The target, an N-acetyltransferase from a Saprospirales bacterium: MKIQIREIKEYKLDPEMAAKIAYLLQGSFSGYPRGKHFLHQLPSFRLLAESKDTLEGHVAIHHRIISCGEMIYNIFGISDLCVTEKSRKTGIATDLMTKLEQMAVEAQIDFLVLVTNVHEFYAKNGFERAENVCRWVMVQNNKSLGLVRRRVEDGLMYKKLSDLDWPNGELDLMGHIF

The starting antibody Fv, heavy chain (HC) and light chain (LC), each numbered sequentially: VH: EVQLVESGGGLVKPGGSLKLSCTASGFTFSSFHMSWVRQTPEKRLEWVAFINPKSDYIYYPDTVKGRFTISRDNAENTLYLQMSSLKSEDTAIYYCARKFHRGLDYWGLGTTLTVSS VL: DIQMTQSPSSLSASLGGRVTITCKASQDIREALAWYQHKPGKGPRLLIHYAKILAPGIPSRFSGSGSGRDYSFSISNLEPEDVATYYCLQFRNGLSFGAGTKLELK

Structure prediction before any mutation:
């Protein structure tokens, strides 16, 4: 099985692929909304792992700045990393993350950032847990409900991509949580 | 400038023990994953140990697992490798290396361990 | 358990010339490959990561290419300071080094 990984900008995503992504997400995450290819907001772009006509893996990337005090950080926020059940343990998830890291290094991104309850997988891939209080826009049922200020319950993790250190203060995510 | 300086190498008999040290400067040591890599007399490079900033994720290849222990003291900017039950095949130059992404971007000068009777 | 087959084991070349070194992986490593220079009495130096991206401060006469299982590293316009042993490293799964290539000048 030959897996190809490609980038697709969100605004170029056609309805057929959006449906394939929605199907994969619904099978991968308990409670993911039926027929949706995103949860809170559309990402900037996605990486797709494909074999011929089959979507085997997916990850969504939210390119934004975040801030701590007067410092601004350029980040790739990572969400919805998943692979088909038949492709698990074939290394596709790691290959998606490796491709993303390559892109982030070329683009001089400061950090990869995510929220997860599967801390062991990401720690093995070089991510560290963070305990920052965060501010973000709460989005539920396609509505903005206001700002939330607290620690992220499942866990915030980051991977540094340069000599720039992760800040210890309160983080403004400057948008929705990803 | 990034500097990594290893020390503690020497001559040890089979079955013996030795602790290597690596002092780091020129970067925020406590923020980086660190590794030990060795070069055998045949000039082959082999990964030996890996440790994250908080010392809660540590990995070894099977060839040294159970015999070698990597550790760090972030207050002293020092990485350690405790080696026990040493074998002749552990003879090598041991390098301290800083992890950059998935590779190793800065290496020390190395310290030599010889295991011989 | 990814094995890296590096060739040649040694080579000689003239100043100003060009050399090419190859690494073949036992399986597809998806460009998760780095190239290092190692001189006696010094630690290895990262030249290239992700098969083709130059590390900071590395001159463009060093280059890398390849995909899948097959990777190449080249030095153009050879200079005396290029005398060294060169290694590839795969980082797709674990860390595995090639056996090294010793470069000498004629």
């Amino acid at each position: 099985m030959k897996i190809q990984i490609r980038e697709i900008k969100e605004y170029k995503l056609d309805p057929e692929m959006a449906a394939k992504i929605a199907y994969l997400l619904q099978g991968s995450f308990s409670g993911y909304p039926r027929g949706k290819h995103f949860l809170h907001q559309l990402p900037s772009f996605r990486l797709l792992a494909e074999s011929k006509d089959t979507l085997e893996g997916h990850v969504a990337i939210h390119h934004r700045i975040i801030s701590c005090g007067e410092m601004i950080y350029n980040i790739f926020g990572i969400s919805d990393l998943c692979v088909t059940e038949k492709s698990r343990k074939t290394g596709i998830a790691t290959d998606l993350m490796t491709k993303l890291e390559q892109m982030a290094v070329e683009a001089q991104i400061d950090f990869l950032v995510l929220v997860t309850n599967v801390h062991e997988f990401y720690a093995k891939n070089g991510f560290e847990r963070a305990e920052n209080v965060c501010r973000w826009v709460m989005v539920q049922n396609n509505k903005s409900l206001g700002l939330v200020r607290r620690r992220v319950e499942d866990g915030l993790m980051y991977k540094k991509l340069s000599d720039l250190d992760w800040p210890n203060g309160e983080l403004d995510l400057m948008g929705h949580i990803f | 400038e990034v500097q990594l300086v290893e020390s503690g190498g020497g001559l040890v008999k089979p079955g013996g023990s030795l602790k290597l040290s690596c002092t780091a400067s020129g970067f925020t040591f406590s923020s980086f994953h660190m590794s030990w890599v060795r070069q055998t007399p045949e000039k082959r490079l082999e990964w030996v140990a890996f440790i994250n900033p908080k010392s809660d994720y540590i990995y070894y290849p099977d060839t040294v697992k159970g015999r070698f222990t990597i550790s760090r003291d972030n207050a002293e900017n020092t990485l350690y490798l405790q080696m026990s039950s040493l074998k002749s095949e552990d003879t090598a130059i041991y390098y301290c290396a800083r992890k950059f992404h998935r590779g190793l971007d800065y290496w020390g000068l190395g310290t030599t361990l010889t295991v011989s009777s | 358990d990814i094995q890296m087959t590096q060739s040649p084991s040694s080579l000689s070349a003239s100043l100003g010339g060009r050399v090419t070194i190859t690494c073949k992986a036992s399986q597809d490593i998806r460009e998760a490959l780095a190239w290092y220079q190692h001189k006696p009495g010094k630690g290895p130096r990262l030249l290239i990561h992700y098969a083709k991206i130059l590390a900071p401060g590395i001159p463009s006469r060093f280059s890398g290419s390849g995909s899948g299982r097959d990777y190449s590293f080249s030095i153009s316009n050879l200079e005396p300071e290029d005398v060294a042993t060169y290694y590839c490293l795969q980082f797709r799964n674990g860390l595995s080094f090639g056996a090294g290539t010793k470069l000498e000048l004629k």

The site spanned an acidic helix running from T94 to E106, the segment from E120 to R129, and a strand and loop from Y158 to D165. Residues labelled HC or LC belong to the antibody, and all others to the target. Every structure and every verdict on binding was computed rather than measured. Each trial modified the best design so far, the parent.

## Trial 1: HC 57

The first substitution was Y to D at HC position 57, where the ring lay against A123. The antibody was predicted to bind far less tightly. No reliable pose emerged, but aspartate plausibly gave up nonpolar packing and brought negative charge near E120.

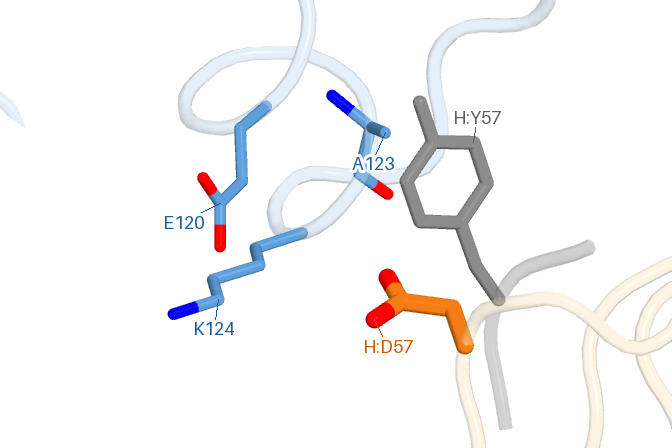
HC Y to D at position 57 near E120, A123 and K124, with the old side chain gray, the new one orange and target residues blue. Dashes in these pictures mark polar contacts in a single prediction; the text goes by what most predictions agree on, which may be fewer bonds.

## Trial 2: LC 92

LC R92, salt-bridged to D95, was changed to Y. The variant beat the parent on predicted affinity and replaced it. Tyrosine hydrogen-bonded to D95 and the G91 backbone and packed against T94 and D95, a broader fit that apparently outweighed the lost charge.

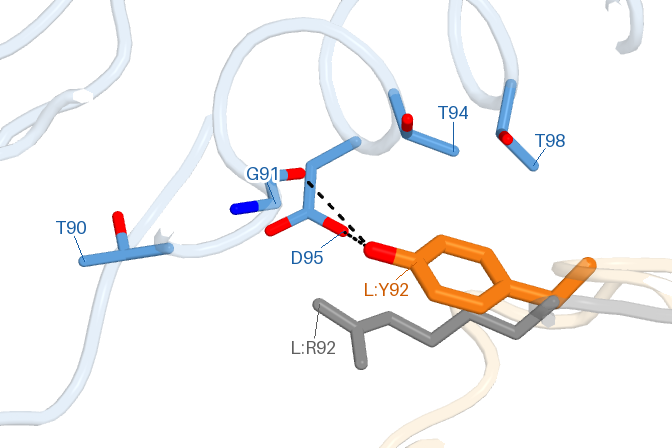
LC R to Y at position 92, with G91, T94 and D95.

## Trial 3: HC 52 and 57, LC 50 and 53

This trial combined N to V at HC 52, Y to T at HC 57, Y to W at LC 50 and I to K at LC 53. The old residues touched E128, E120/A123, E101/Q102 and E106, respectively. Together the substitutions severely impaired modelled binding. The complex could not be placed with confidence. Losing the groups that hydrogen-bonded to E128 and E101 may have mattered, but no single cause was isolated.

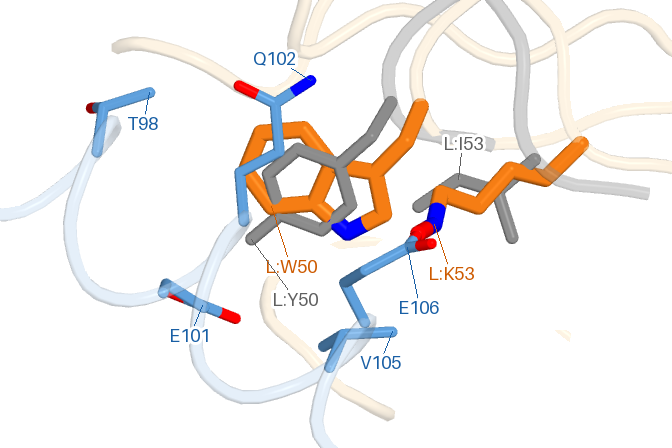
LC Y to W at position 50 and I to K at position 53, with E101, Q102 and E106.

## Trial 4: HC 102

Next came R to S at HC 102. The arginine hydrogen-bonded to T98 and lay against E101, close to the positive K159. The variant was expected to bind more strongly and became the parent. Serine only grazed E101, while LC Y92 gained packing on T98. Relief of repulsion from K159 was a likely explanation.

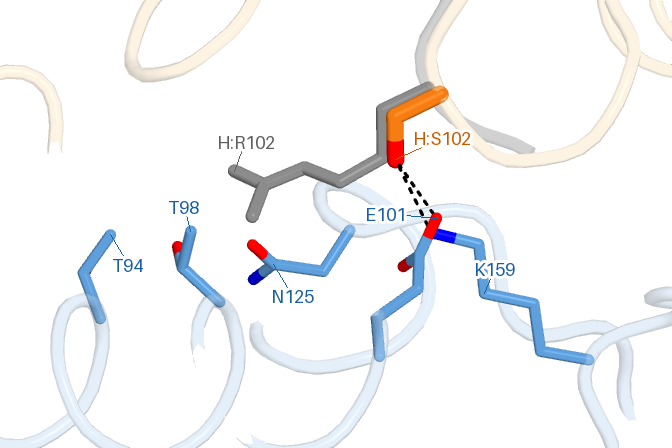
HC R to S at position 102, with T98, E101 and K159.

## Trial 5: HC 33 and 101

H to Q at HC 33 came with H to R at HC 101. The former histidine contacted G126 and E128, the latter V105 and L161. The pair's computed affinity exceeded the parent's, and both were kept. Glutamine retained the hydrogen bond to E128 and added one to the G126 backbone. Arginine preserved the packing and the hydrogen bond to the L161 backbone. The added bond may have helped, though neither substitution was tested alone.

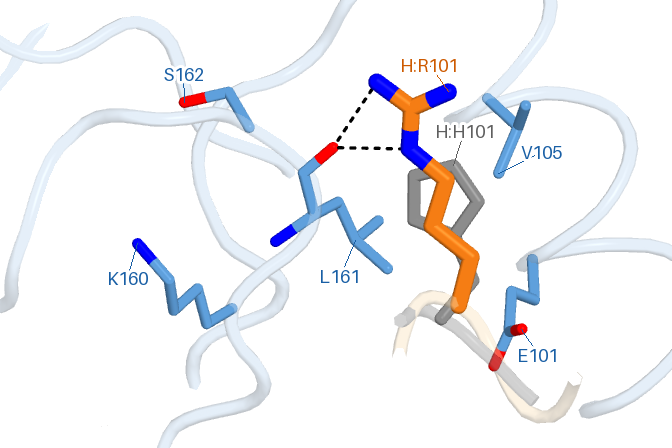
HC H to R at position 101, with V105 and L161.

## Trial 6: HC 57

HC Y57, resting on A123, was changed to W. According to the model, this had little effect on binding, so the parent stayed. The larger ring also reached E120, but HC Q33 lost its bond to G126, perhaps cancelling the gain.

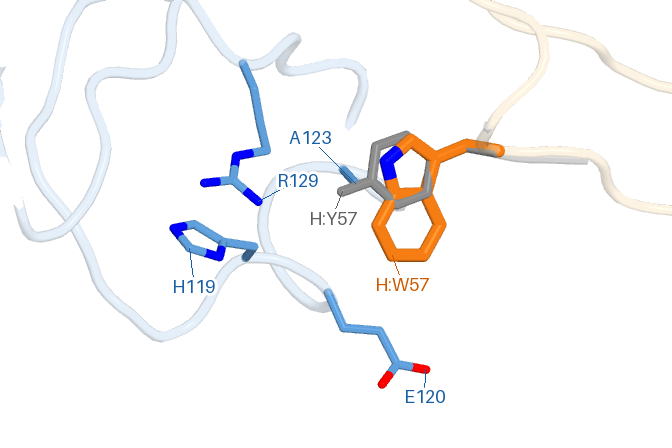
HC Y to W at position 57, with E120 and A123.

## Trial 7: HC 31 and 32, LC 30 and 53

The substitutions were S to T at HC 31, F to R at HC 32, R to M at LC 30 and I to V at LC 53. HC S31 hydrogen-bonded to D165, HC F32 packed on K160, LC R30 engaged D95, T98 and the I3 backbone, and LC I53 touched E106.

In the prediction, the antibody bound much less tightly and was dropped. Methionine kept the packing but not the D95 salt bridge or the bond to I3, and the new arginine sat beside the like-charged K160. The HC S31 and HC T28 bonds to D165 disappeared, and valine fell short of E106. Any of these could have contributed.

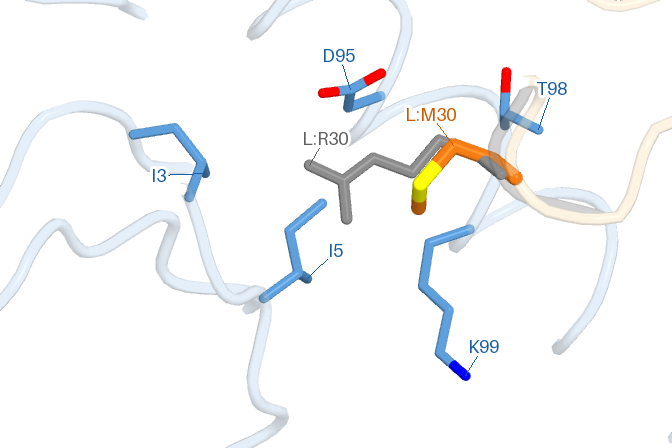
LC R to M at position 30, with I3, D95 and T98.

## Trial 8: HC 53

HC P53, packed against E128, was changed to R. The variant roughly tied on predicted affinity and was not adopted. The new residue hydrogen-bonded to Y158 and, through its backbone, to E128. However, HC T28 let go of D165 and HC K54 of R129, which probably offset the gains.

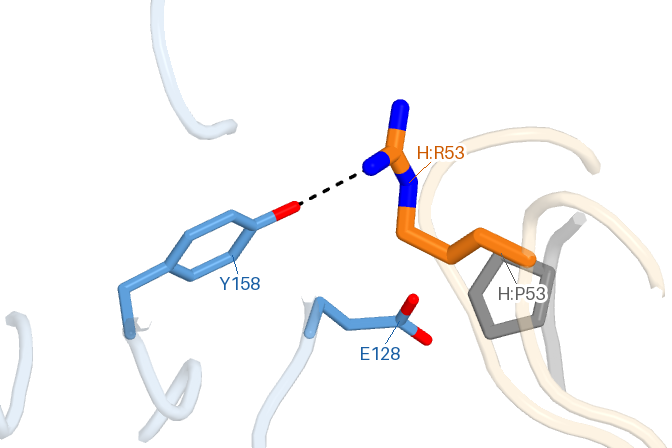
HC P to R at position 53, with E128 and Y158.

## Trial 9: LC 92

Y to R at LC 92 reversed an earlier substitution, removing a ring that contacted G91, T94, D95 and T98. Modelled binding was essentially unaltered, and tyrosine stayed. Arginine restored the D95 salt bridge and now also reached G91 and T94, while LC Y50 gained a bond to the T98 backbone. Tyrosine's earlier advantage thus seemed to depend on the surrounding residues.

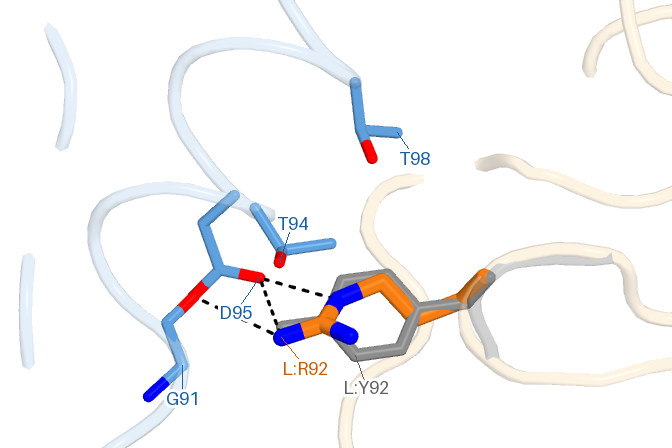
LC Y to R at position 92, with G91, T94, D95 and T98.

## Trial 10: HC 54

HC K54, which hydrogen-bonded to the R129 backbone, was changed to R. The variant was expected to bind about as strongly, leaving the parent in place. Arginine lost that bond and put its charge near R129, so the bond probably contributed little.

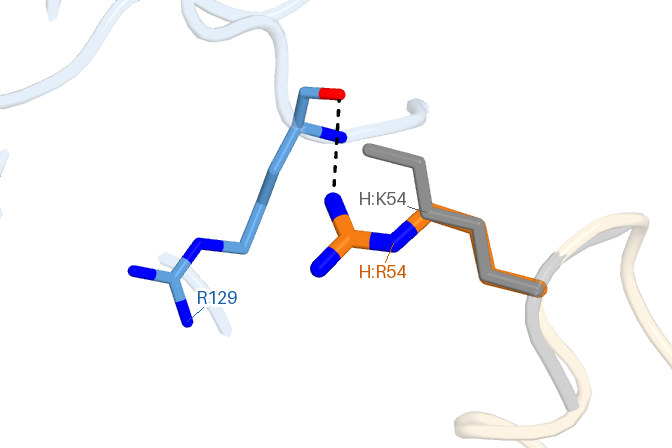
HC K to R at position 54, with R129.

## Trial 11: HC 28 and 57, LC 50 and 92

This trial joined T to S at HC 28, Y to F at HC 57, Y to W at LC 50 and Y to F at LC 92. The old residues contacted D165, A123, E101/Q102 and the G91–T98 stretch, respectively.

Computed affinity trailed the parent's by a wide margin. HC F57 still packed on A123, and LC W50 spread onto T98 and V105, but hydrogen bonds to D165, E101, D95 and G91 were gone. Packing apparently could not replace these polar contacts, though their individual shares were unresolved.

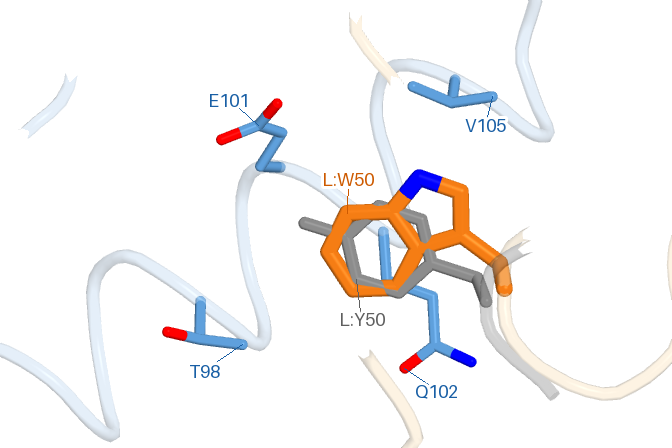
LC Y to W at position 50, with T98, E101, Q102 and V105.

## Trial 12: LC 50

LC Y50, hydrogen-bonded to E101 and packed against E101 and Q102, was changed to K. The model indicated greatly diminished binding. It gave no dependable pose, but a flexible lysine presumably could not reproduce the ring's fit and placed hydroxyl, despite a charge that suited the helix.

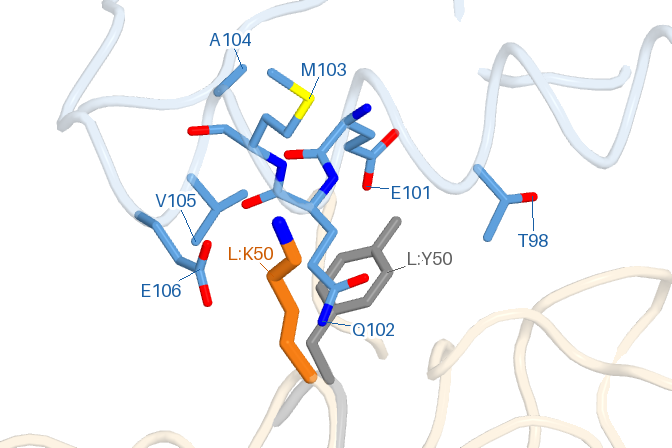
LC Y to K at position 50, laid onto the parent's pose, with E101 and Q102.

## Trial 13: HC 102

S to A at HC 102 removed a hydroxyl that, in this parent, hydrogen-bonded to both E101 and K159. The antibody was predicted to bind less tightly, so serine stayed. Alanine made no lasting contact, suggesting that small size was not enough: a hydroxyl could donate to the acid and accept from the lysine.

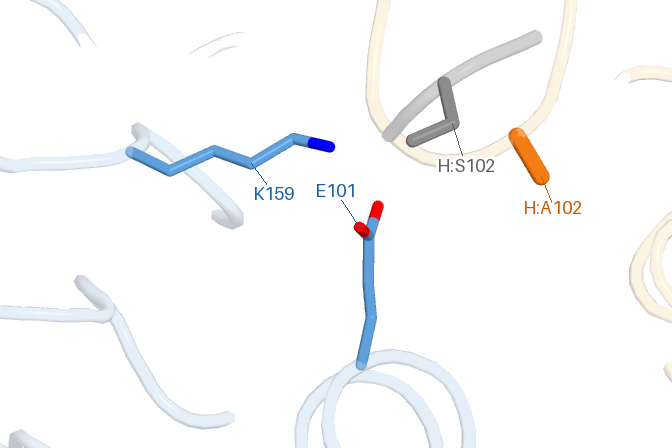
HC S to A at position 102, with E101 and K159.

## Trial 14: HC 31 and 100

S to I at HC 31 accompanied F to W at HC 100. The serine hydrogen-bonded to D165, and the phenylalanine lay along K160, L161 and S162. Against the parent, the variant lost heavily on predicted affinity. Isoleucine could only pack on D165, tryptophan no longer touched K160, and several contacts elsewhere lapsed. Either larger side chain may have disturbed the fit.

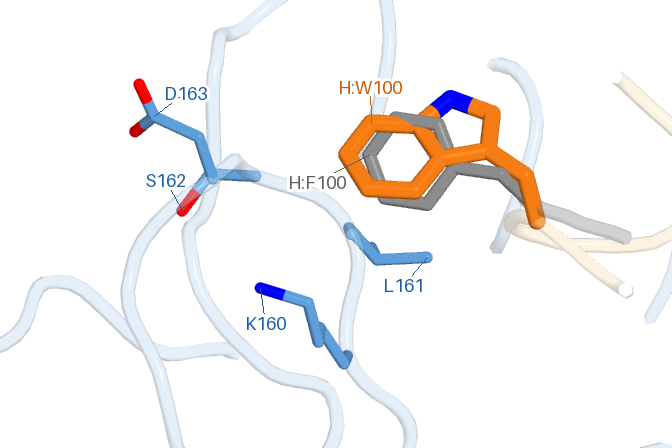
HC F to W at position 100, with K160, L161 and S162.

## Trial 15: HC 53, LC 31, 52 and 93

The substitutions were P to A at HC 53, E to Q at LC 31, K to Y at LC 52 and N to D at LC 93. HC P53 packed on E128 and LC E31 hydrogen-bonded to Q102, while the other two had no persistent contacts.

Together they boosted modelled binding, and all were kept. LC Y52 hydrogen-bonded to Q102 and E106, and LC D93 formed a salt bridge with K124. HC A53 offered E128 the backbone NH that proline lacked, and LC Q31 held Q102 without bringing negative charge to the acidic helix. The gain probably came from adding contacts while preserving the main ones, but could not be apportioned.

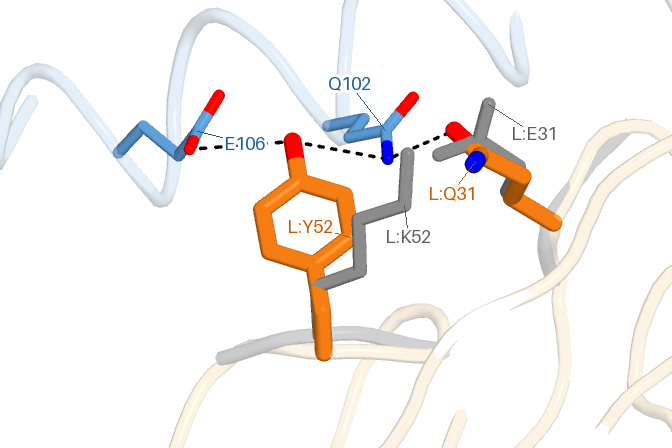
LC K to Y at position 52 and E to Q at position 31, with Q102 and E106.

## What the predictions favored

The best design, predicted to bind far better than the start, carried the substitutions from trials 2, 4, 5 and 15: VH: EVQLVESGGGLVKPGGSLKLSCTASGFTFSSFQMSWVRQTPEKRLEWVAFINAKSDYIYYPDTVKGRFTISRDNAENTLYLQMSSLKSEDTAIYYCARKFRSGLDYWGLGTTLTVSS VL: DIQMTQSPSSLSASLGGRVTITCKASQDIRQALAWYQHKPGKGPRLLIHYAYILAPGIPSRFSGSGSGRDYSFSISNLEPEDVATYYCLQFYDGLSFGAGTKLELK

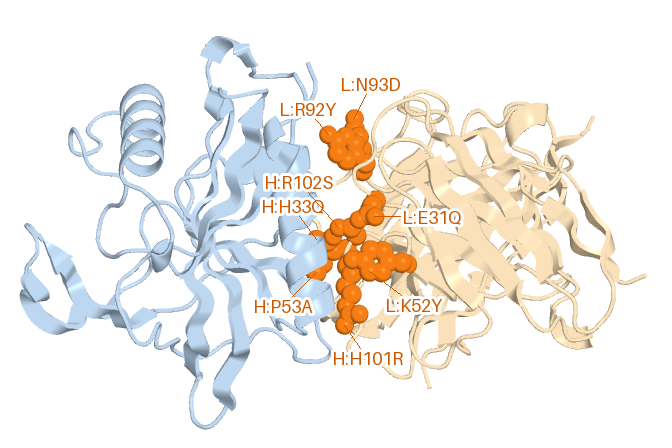
The final complex, with the target pale blue, the antibody pale orange and side chains that differ from the start as orange spheres.

Along the acidic helix, the predictions favored hydrogen-bond donors that also packed: tyrosine at LC 50, tyrosine or arginine at LC 92 and, on evidence from combined trials, arginine at LC 30 and tyrosine at LC 52. Between E101 and K159, they preferred serine at HC 102 to arginine or alanine. At HC 57, tyrosine or tryptophan suited A123.

Less directly supported were polar residues at HC 33 and 52 facing E128, small hydroxyl residues at HC 28 and 31 facing D165, phenylalanines at HC 32 and 100 along K160, arginine at HC 101 against V105 and L161, and aspartate at LC 93 opposite K124.

The models argued against replacing the rings at HC 57 or LC 50 with charged side chains, placing positive charge beside K159 or K160, and trading hydrogen bonds to the target's acids for nonpolar bulk.